An exposed valine on a helix of a bacterial CoA-binding protein lay at the heart of this site, with the tyrosine, glutamate and leucine side chains of a 74-residue minibinder gathered around it. Every structure and binding effect described here was computed, not measured.

Target sequence: MTKSTSPSKGRLLESDNEIAGVVRRIRTVAVLGIKTEAQADQPAFYVPQYAQSVGLRIFPVPVYYPEATTILGQPVVRSVAKIGEHIDLVDVFRRPSDLMPHLPDLIEAKPDVVWLQLGIRHADFARALCDAGIDVIQDRCLMVELRQHRSS

Starting binder: QELSEAERAFYRLYNLFRRLYRDFREEYGPEPDDEDEDDSVVRRIYRIMRRILHFMERLLASNNFEEALRALLQ

Structure prediction before any mutation:
């Protein structure tokens, strides 16, 4: 798959083999809608915490928590496009009804993959990302797939 | 860390439940917002399914799946 040089469309990745390939190759993960340590029992915190524990570099991008300056020991940024380096995967913890306002930021950032967490599907959002050359995974838990396909 | 046969079997069970959760959403519509005052049967079922899925995910991500499962079944 060559995503970096072609205007071709991205794809909605649905097969276990495609998803396994993604989790094996990613290194940098921005987490849109991450929660703080005060919500450690929530997927929006414990999933990125797990990803960091298995060696992924985490860029926290919370939507709320205006006083937070760090999460998981990493500096907070408020836009994926402003991270300043290429992001392999954006892990998204936003309700389907809250997704569309993020579309311009994600298209500008041009990550390789946008991953919508378990329970989050949005056909128009996924289509717009694919039209912009970004692969999409939806309705899957990154933590589980990392455990299943990336454990050493 | 290698995945045991038990963890791999549980992962398949998790995937079956994940598909049930998706099928439920297709049948009954997306989960209502937490801010809604709706306390319908559908909303209650969604809360239960999320709790089960979160529990299964945390069990699958544990450092020692079989020990964690055994502690649960006490």
């Amino acid at each position: 798959m060559t995503k970096s040089t072609s205007p071709s469309k991205g794809r909605l990745l649905e097969s276990d083999n495609e998803i396994a390939g993604v989790v094996r190759r990613i290194r940098t993960v921005a987490v849109l809608g991450i929660k703080t340590e005060a919500q450690a029992d929530q997927p929006a915190f414990y999933v990125p915490q797990y990803a960091q524990s298995v060696g992924l570099r985490i860029f926290p991008v919370p939507v709320y928590y205006p006083e937070a300056t760090t999460i998981l020991g990493q500096p907070v940024v408020r836009s994926v496009a402003k991270i300043g380096e290429h992001i392999d995967l954006v892990d998204v913890f936003r309700r389907p009804s809250d997704l569309m306002p993020h579309l311009p930021d994600l298209i500008e950032a041009k990550p390789d993959v946008v991953w919508l967490q378990l329970g989050i599907r949005h056909a128009d959002f996924a289509r717009a990302l694919c039209d912009a050359g970004i692969d999409v995974i939806q309705d899957r838990c990154l933590m589980v797939e990392l455990r299943q396909h990336r454990s050493s | 860390q290698e995945l045991s046969e038990a963890e791999r079997a549980f992962y398949r069970l998790y995937n079956l439940f994940r598909r049930l959760y998706r099928d439920f959403r297709e049948e009954y519509g997306p989960e209502p917002d937490d801010e809604d005052e709706d306390d319908s049967v559908v909303r209650r079922i969604y809360r239960i399914m999320r709790r089960i899925l979160h529990f299964m995910e945390r069990l699958l991500a544990s450092n020692n799946f079989e020990e964690a499962l055994r502690a649960l079944l006490q």

That valine was V144. The binder's first helix ran past target Q148, V144 and L118 toward D139, an acidic loop reached target R95, and the second helix returned over target P43, Y46 and Y50. Each round altered the reference, meaning the best design so far, initially the starting binder.

Round 1 tried N15Q/H54N/E66D. Binder N15 had grazed target R140, H54 had rested on P43, and E66 had no lasting partner. Predicted binding was about the same, and the reference stayed. N54 still met P43, Q15 only brushed R140 and E145, and D66 remained free, so little had apparently changed.

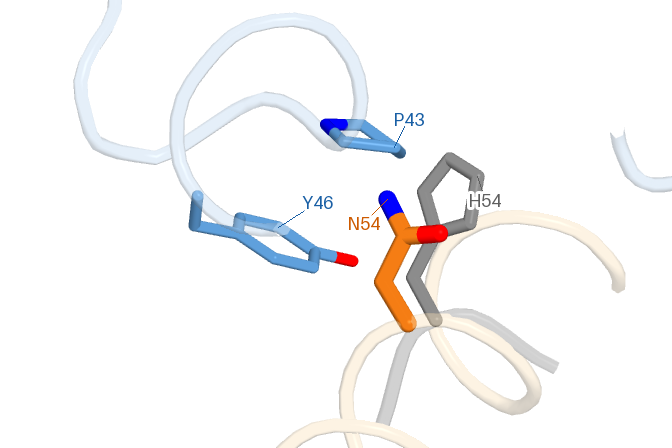
H54N beside target P43 and Y46, with the old side chain gray, the new one orange and target residues blue. Only one of the repeated predictions is pictured each time, with dashes for its possible hydrogen bonds; the discussion ignores those that don't recur across predictions.

Round 2 made R25K/D33N/E57D. Binder R25 and D33 had formed salt bridges with target D139 and R95, respectively, while E57 lay against C141 and V144. The variant came out far behind in the prediction, with no reliable placement. Shorter reach and a lost charge may both have contributed.

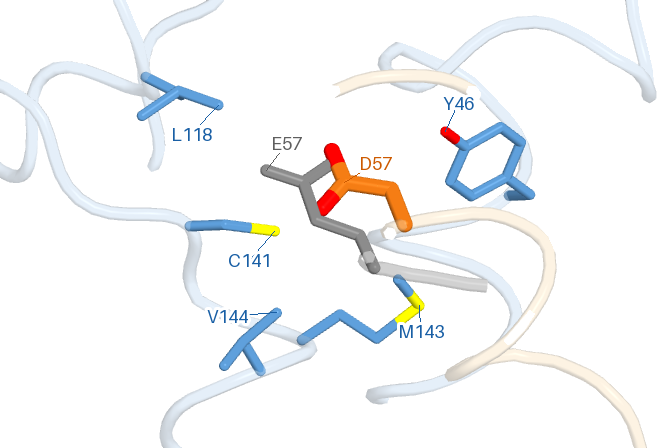
E57D among target Y46, L118, C141, M143 and V144.

In round 3, Y21F/D34E/H54N replaced a tyrosine on target L118 and G119, an unpaired loop aspartate, and the histidine on P43. This was a better predicted binder and became the reference. F21 kept L118, E34 formed a salt bridge with target K35, and N54 added a hydrogen bond to Y46. Binder R50 also bonded to the L118 backbone. Glutamate's extra reach plausibly helped, and round 1 suggested that H54N was not sufficient by itself.

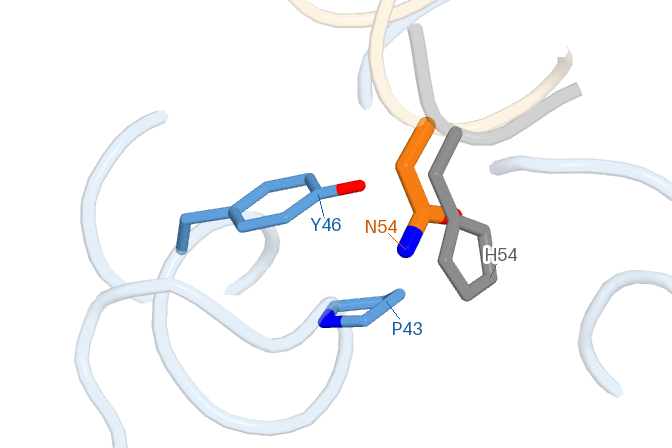
H54N with target P43 and Y46.

Round 4 introduced Q1N/Y14M/R50Y, where the binder had touched target S151, V144 and the L118 backbone, respectively. The changes were predicted to weaken binding greatly. No dependable pose emerged, perhaps because the ring on V144 and the arginine's hydrogen bond went together.

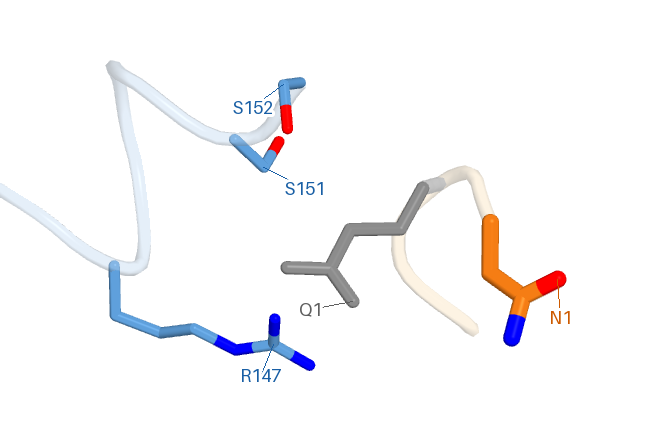
Q1N near target R147, S151 and S152, with the variant laid onto the earlier design's pose.

Round 5, Y11F/R50Q/N54Q, altered the binder's hydrogen-bond partners for target E145, the L118 backbone and Y46. It came out behind in the prediction. F11 still covered V144 and Q54 still met P43, but those bonds were gone, suggesting that packing alone could not replace them.

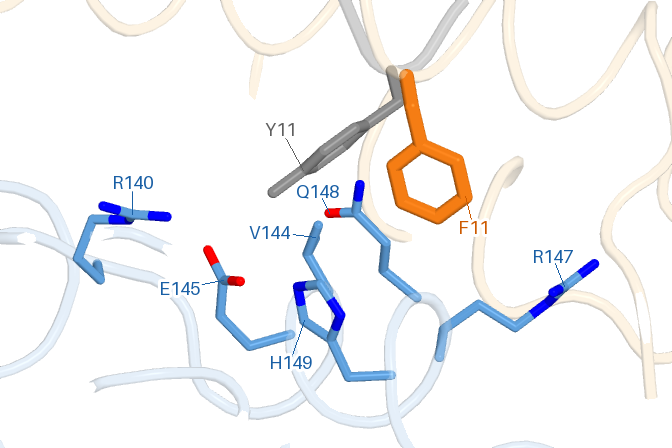
Y11F beside target V144, E145, R147 and Q148.

Round 6 combined Y11L/R50K/E57Y. Binder Y11 and E57 had flanked target V144 while bonding to E145 and Y46, and R50 had held the L118 backbone. The result was a far poorer predicted binder. Y57 packed broadly, from P43 to V144, but lacked the Y46 bond; L11 retained only Q148, and K50 had no steady partner. Wider packing apparently did not repay the polar losses.

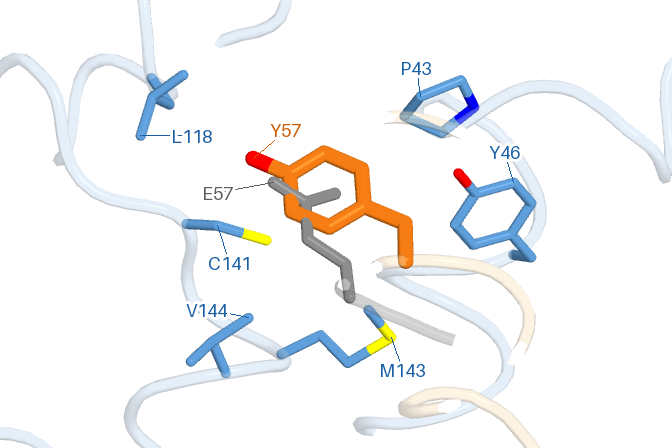
E57Y among target P43, Y46, C141, M143 and V144.

Round 7 applied Y11W/Y14F/E57T to binder residues surrounding target V144. Predicted binding weakened. W11 and T57 stayed on the valine without bonding to E145 or Y46, F14 moved to L118, and binder E7 lost its salt bridge to R147. Missing polar contacts again offered a likely explanation.

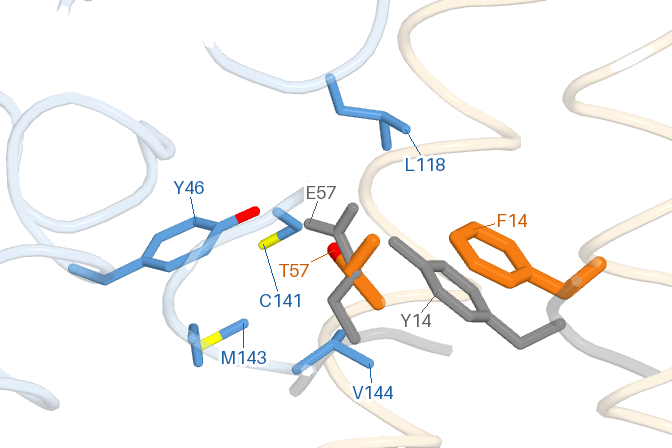
E57T and Y14F near target Y46, L118, C141 and V144.

With L3Q/R50L/E57L, round 8 changed the leucine on target Q148 and the residues bonded to L118 and Y46. The prediction put it far behind. Q3 merely skimmed R147, L50 disengaged, and L57 lay on Y46, C141 and M143. Leucine side chains cannot form hydrogen bonds, which probably mattered, and binder Y11 also lost its bond to E145.

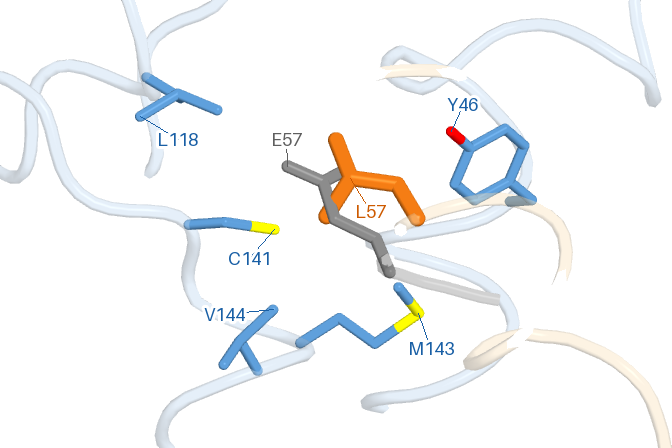
E57L beside target Y46, C141, M143 and V144.

Round 9 tested Q1N/R25K/S62D. Binder Q1 had met target S151, R25 had paired with D139, and S62 had brushed R147. This was a poorer predicted binder. K25 bonded to the G119 backbone in place of the salt bridge, N1 and D62 made only glancing contact, and binder N54 lost its Y46 bond. Arginine's longer, forked side chain may suit D139 better.

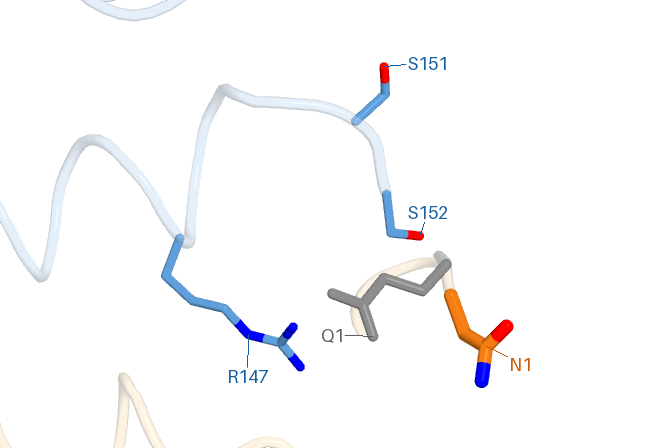
Q1N near target R147, S151 and S152.

Round 10 brought L3F/D33E/A61T to binder positions touching target Q148, R95, and the Y50 and M143 patch. It finished level in the prediction and was not carried forward. E33 preserved the salt bridge, while F3 and T61 kept the old contacts and added R147, suggesting some room for larger residues of similar character.

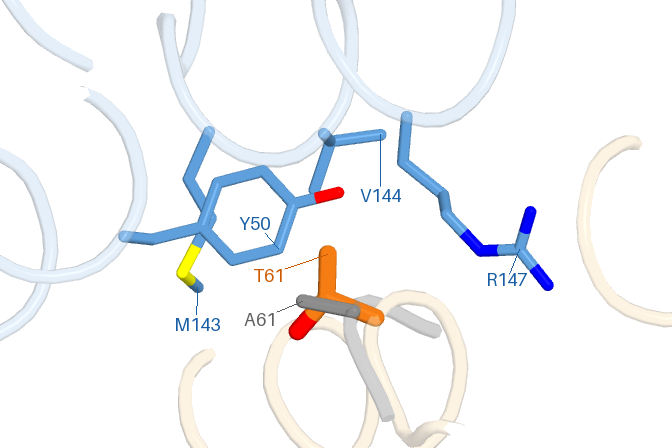
A61T among target Y50, M143, V144 and R147.

In round 11, L3N/Y14N/R58Y replaced side chains resting on target Q148, V144 and Y46. Predicted binding fell sharply, and the complex could not be placed with confidence. As in round 4, removing the ring at binder position 14 was a possible cause, though not an isolated one.

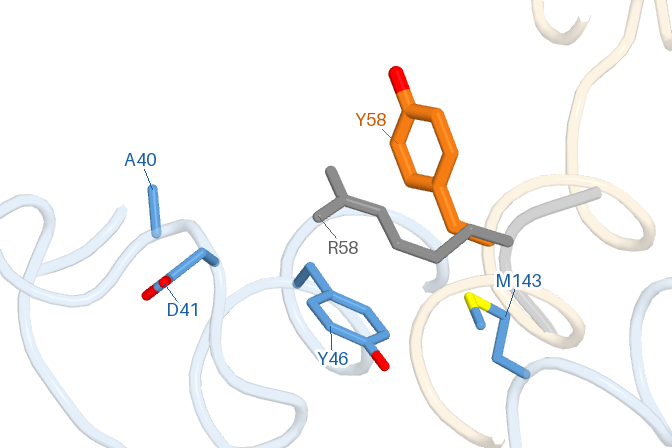
R58Y near target A40, D41, Y46 and M143.

Round 12 made R18M/R25Y/S62D. Binder R18 had lain across target L118 and R140, R25 had bridged to D139, and S62 had grazed R147. The variant was a much poorer predicted binder. M18 kept only L118, and Y25 leaned on R121. Binder R22 took over D139, but F21 left L118 and Y11 lost its E145 bond, hinting at disruption along the first helix.

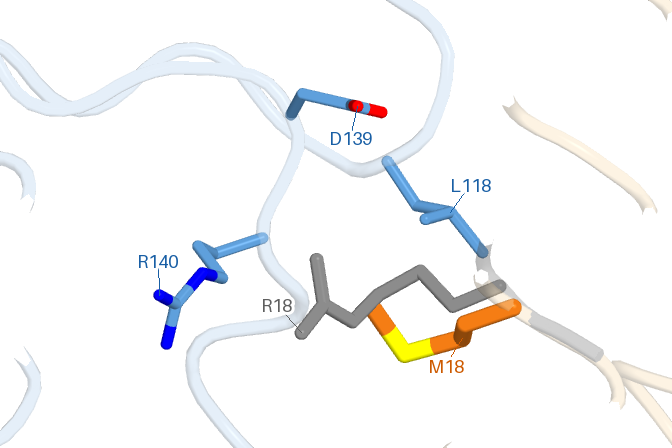
R18M beside target L118, D139 and R140.

Round 13 tried E7H/D23A/S62N. Binder E7 had formed a salt bridge with target R147, D23 had no stable contact, and S62 had only skimmed R147. These changes were predicted to strengthen binding and entered the reference. H7 lay against R147 and hydrogen-bonded to Q148, while A23 and N62 gained nothing. The histidine, able both to pack and to bond, seemed the likeliest contributor, but it was never tested alone.

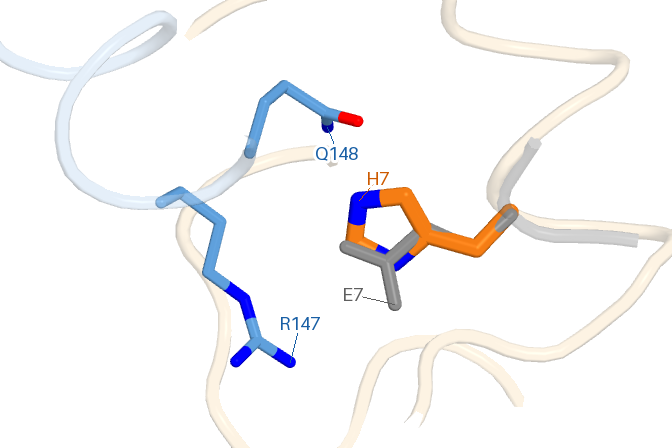
E7H with target R147 and Q148.

Round 14, L3H/E34I/E57Y, altered the binder's contact with target Q148, its salt bridge to K35 and its bond to Y46. It came out far behind in the prediction. H3 and I34 found no partners, and the pose shifted, with Y57 bonding to E145 and the C141 backbone. Binder Y14 left V144 and R18 left L118, so the bulky ring may have displaced the first helix.

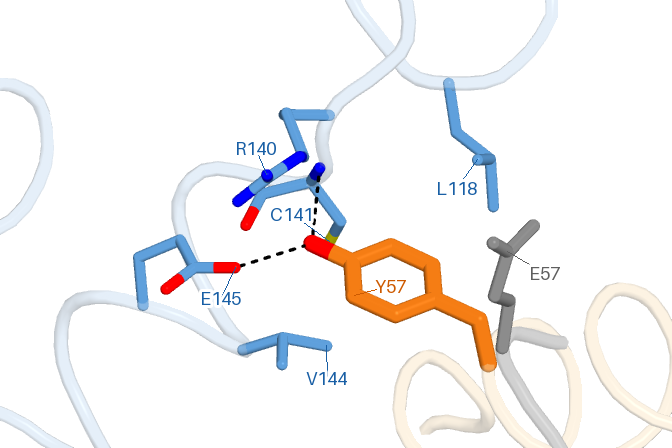
E57Y among target L118, R140, C141, V144 and E145, with the old binder laid onto the new pose.

Round 15 used R18G/E34I/E57Y, changing the arginine on target L118 and R140 along with the same glutamates. Predicted binding was far weaker, with no trustworthy pose. Beyond the loss of the acids, glycine may have removed packing and loosened the helix.

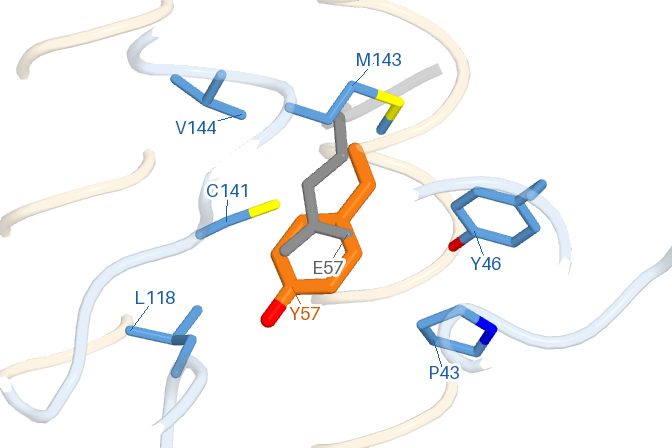
E57Y near target P43, Y46, C141 and V144.

Round 16 introduced H7Q/R18E/R25K, where binder H7 had met target R147 and Q148, R18 had lain near the like-charged R140, and R25 had paired with D139. This was a far poorer predicted binder. An acid facing R140 might have seemed attractive, but no reliable structure emerged to explain the result.

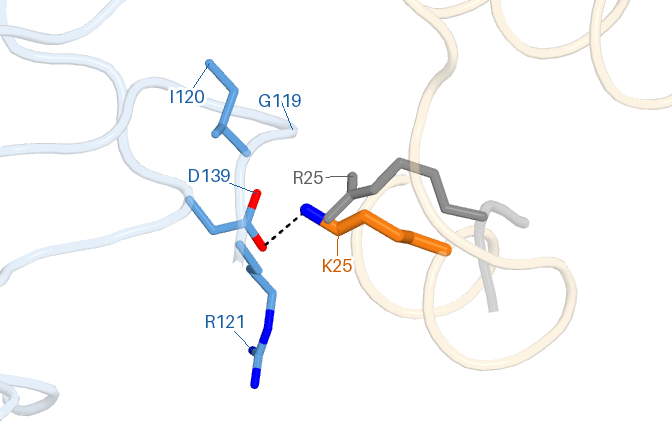
R25K beside target G119, I120, R121 and D139.

In round 17, R22N/N54M/A61K replaced an arginine against target R121, the asparagine bonded to Y46, and the alanine on Y50 and M143. The prediction placed it far behind. N22 bonded to D139 and K61 kept the alanine's partners, but M54 touched only P43. Binder R58 also left Y46 and F21 left L118, losses that probably outweighed any relief of charge repulsion.

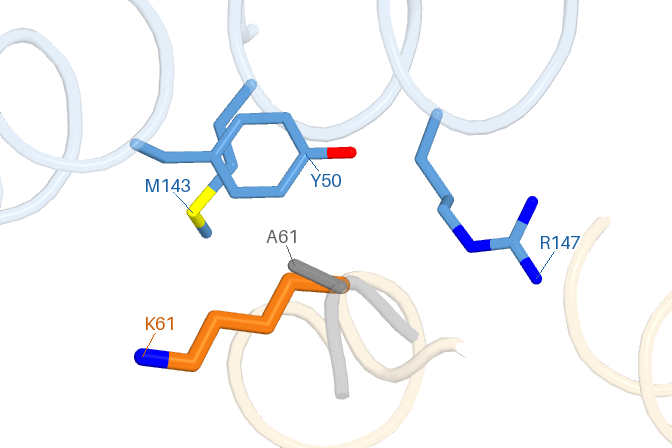
A61K among target Y50, M143 and R147.

Round 18 combined Y11R/R18L/E57D. Binder Y11 and E57 had bonded to target E145 and Y46, and R18 had spanned L118 and R140. The set was predicted to weaken binding severely. R11 gained a salt bridge to E145, yet L18 kept only L118 and D57 met only M143. Aspartate was plausibly too short to do glutamate's job, consistent with round 2.

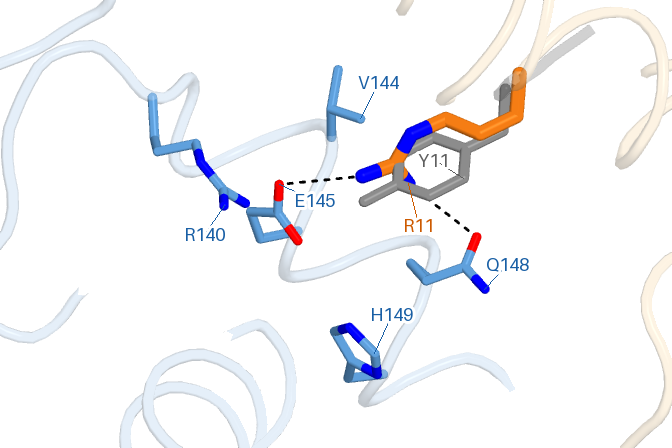
Y11R beside target R140, V144, E145 and Q148.

Round 19 applied R18Y/F21M/R22Q to the binder stretch covering target L118, R140 and R121. It proved a much poorer predicted binder and had no well-defined pose. Disturbed packing around L118 was one possible reason.

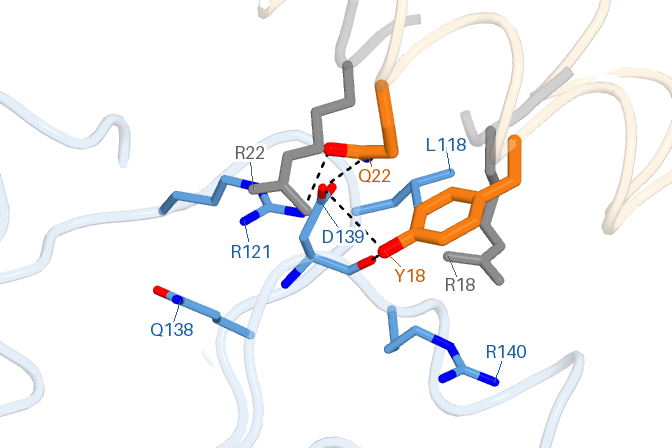
R18Y and R22Q near target L118, R121, D139 and R140.

The best design overall was the reference from round 13, a better predicted binder than the start, with a confidently modelled interface. It carried E7H/Y21F/D23A/D34E/H54N/S62N.

Final binder: QELSEAHRAFYRLYNLFRRLFRAFREEYGPEPDEEDEDDSVVRRIYRIMRRILNFMERLLANNNFEEALRALLQ

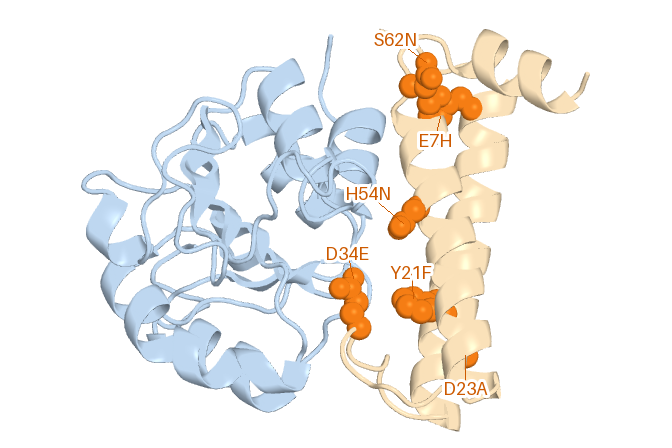
The whole final complex, with the target pale blue, the binder pale orange and side chains that differ from the start as orange spheres.

Because changes always came in groups, the preferences at single positions remained inferences. The predictions favored covering target V144 and L118 while keeping hydrogen bonds around them. On the binder, that meant tyrosines at 11 and 14, glutamate at 57 and asparagine at 54 to bond with target Y46, phenylalanine at 21, and arginines at 18 and 50 beside L118. Leucines at 53 and 60 completed the packing but were never varied.

At the rim, the predictions favored binder R25 for target D139, an acid at 33 for R95, glutamate at 34 for K35, histidine at 7 for R147 and Q148, and a small residue at 61 against Y50 and M143. They disfavored designs that removed the ring at binder position 14, replaced the arginines at 18, 25 or 50, or exchanged E57 for a shorter, purely hydrophobic or aromatic side chain, even when new contacts appeared.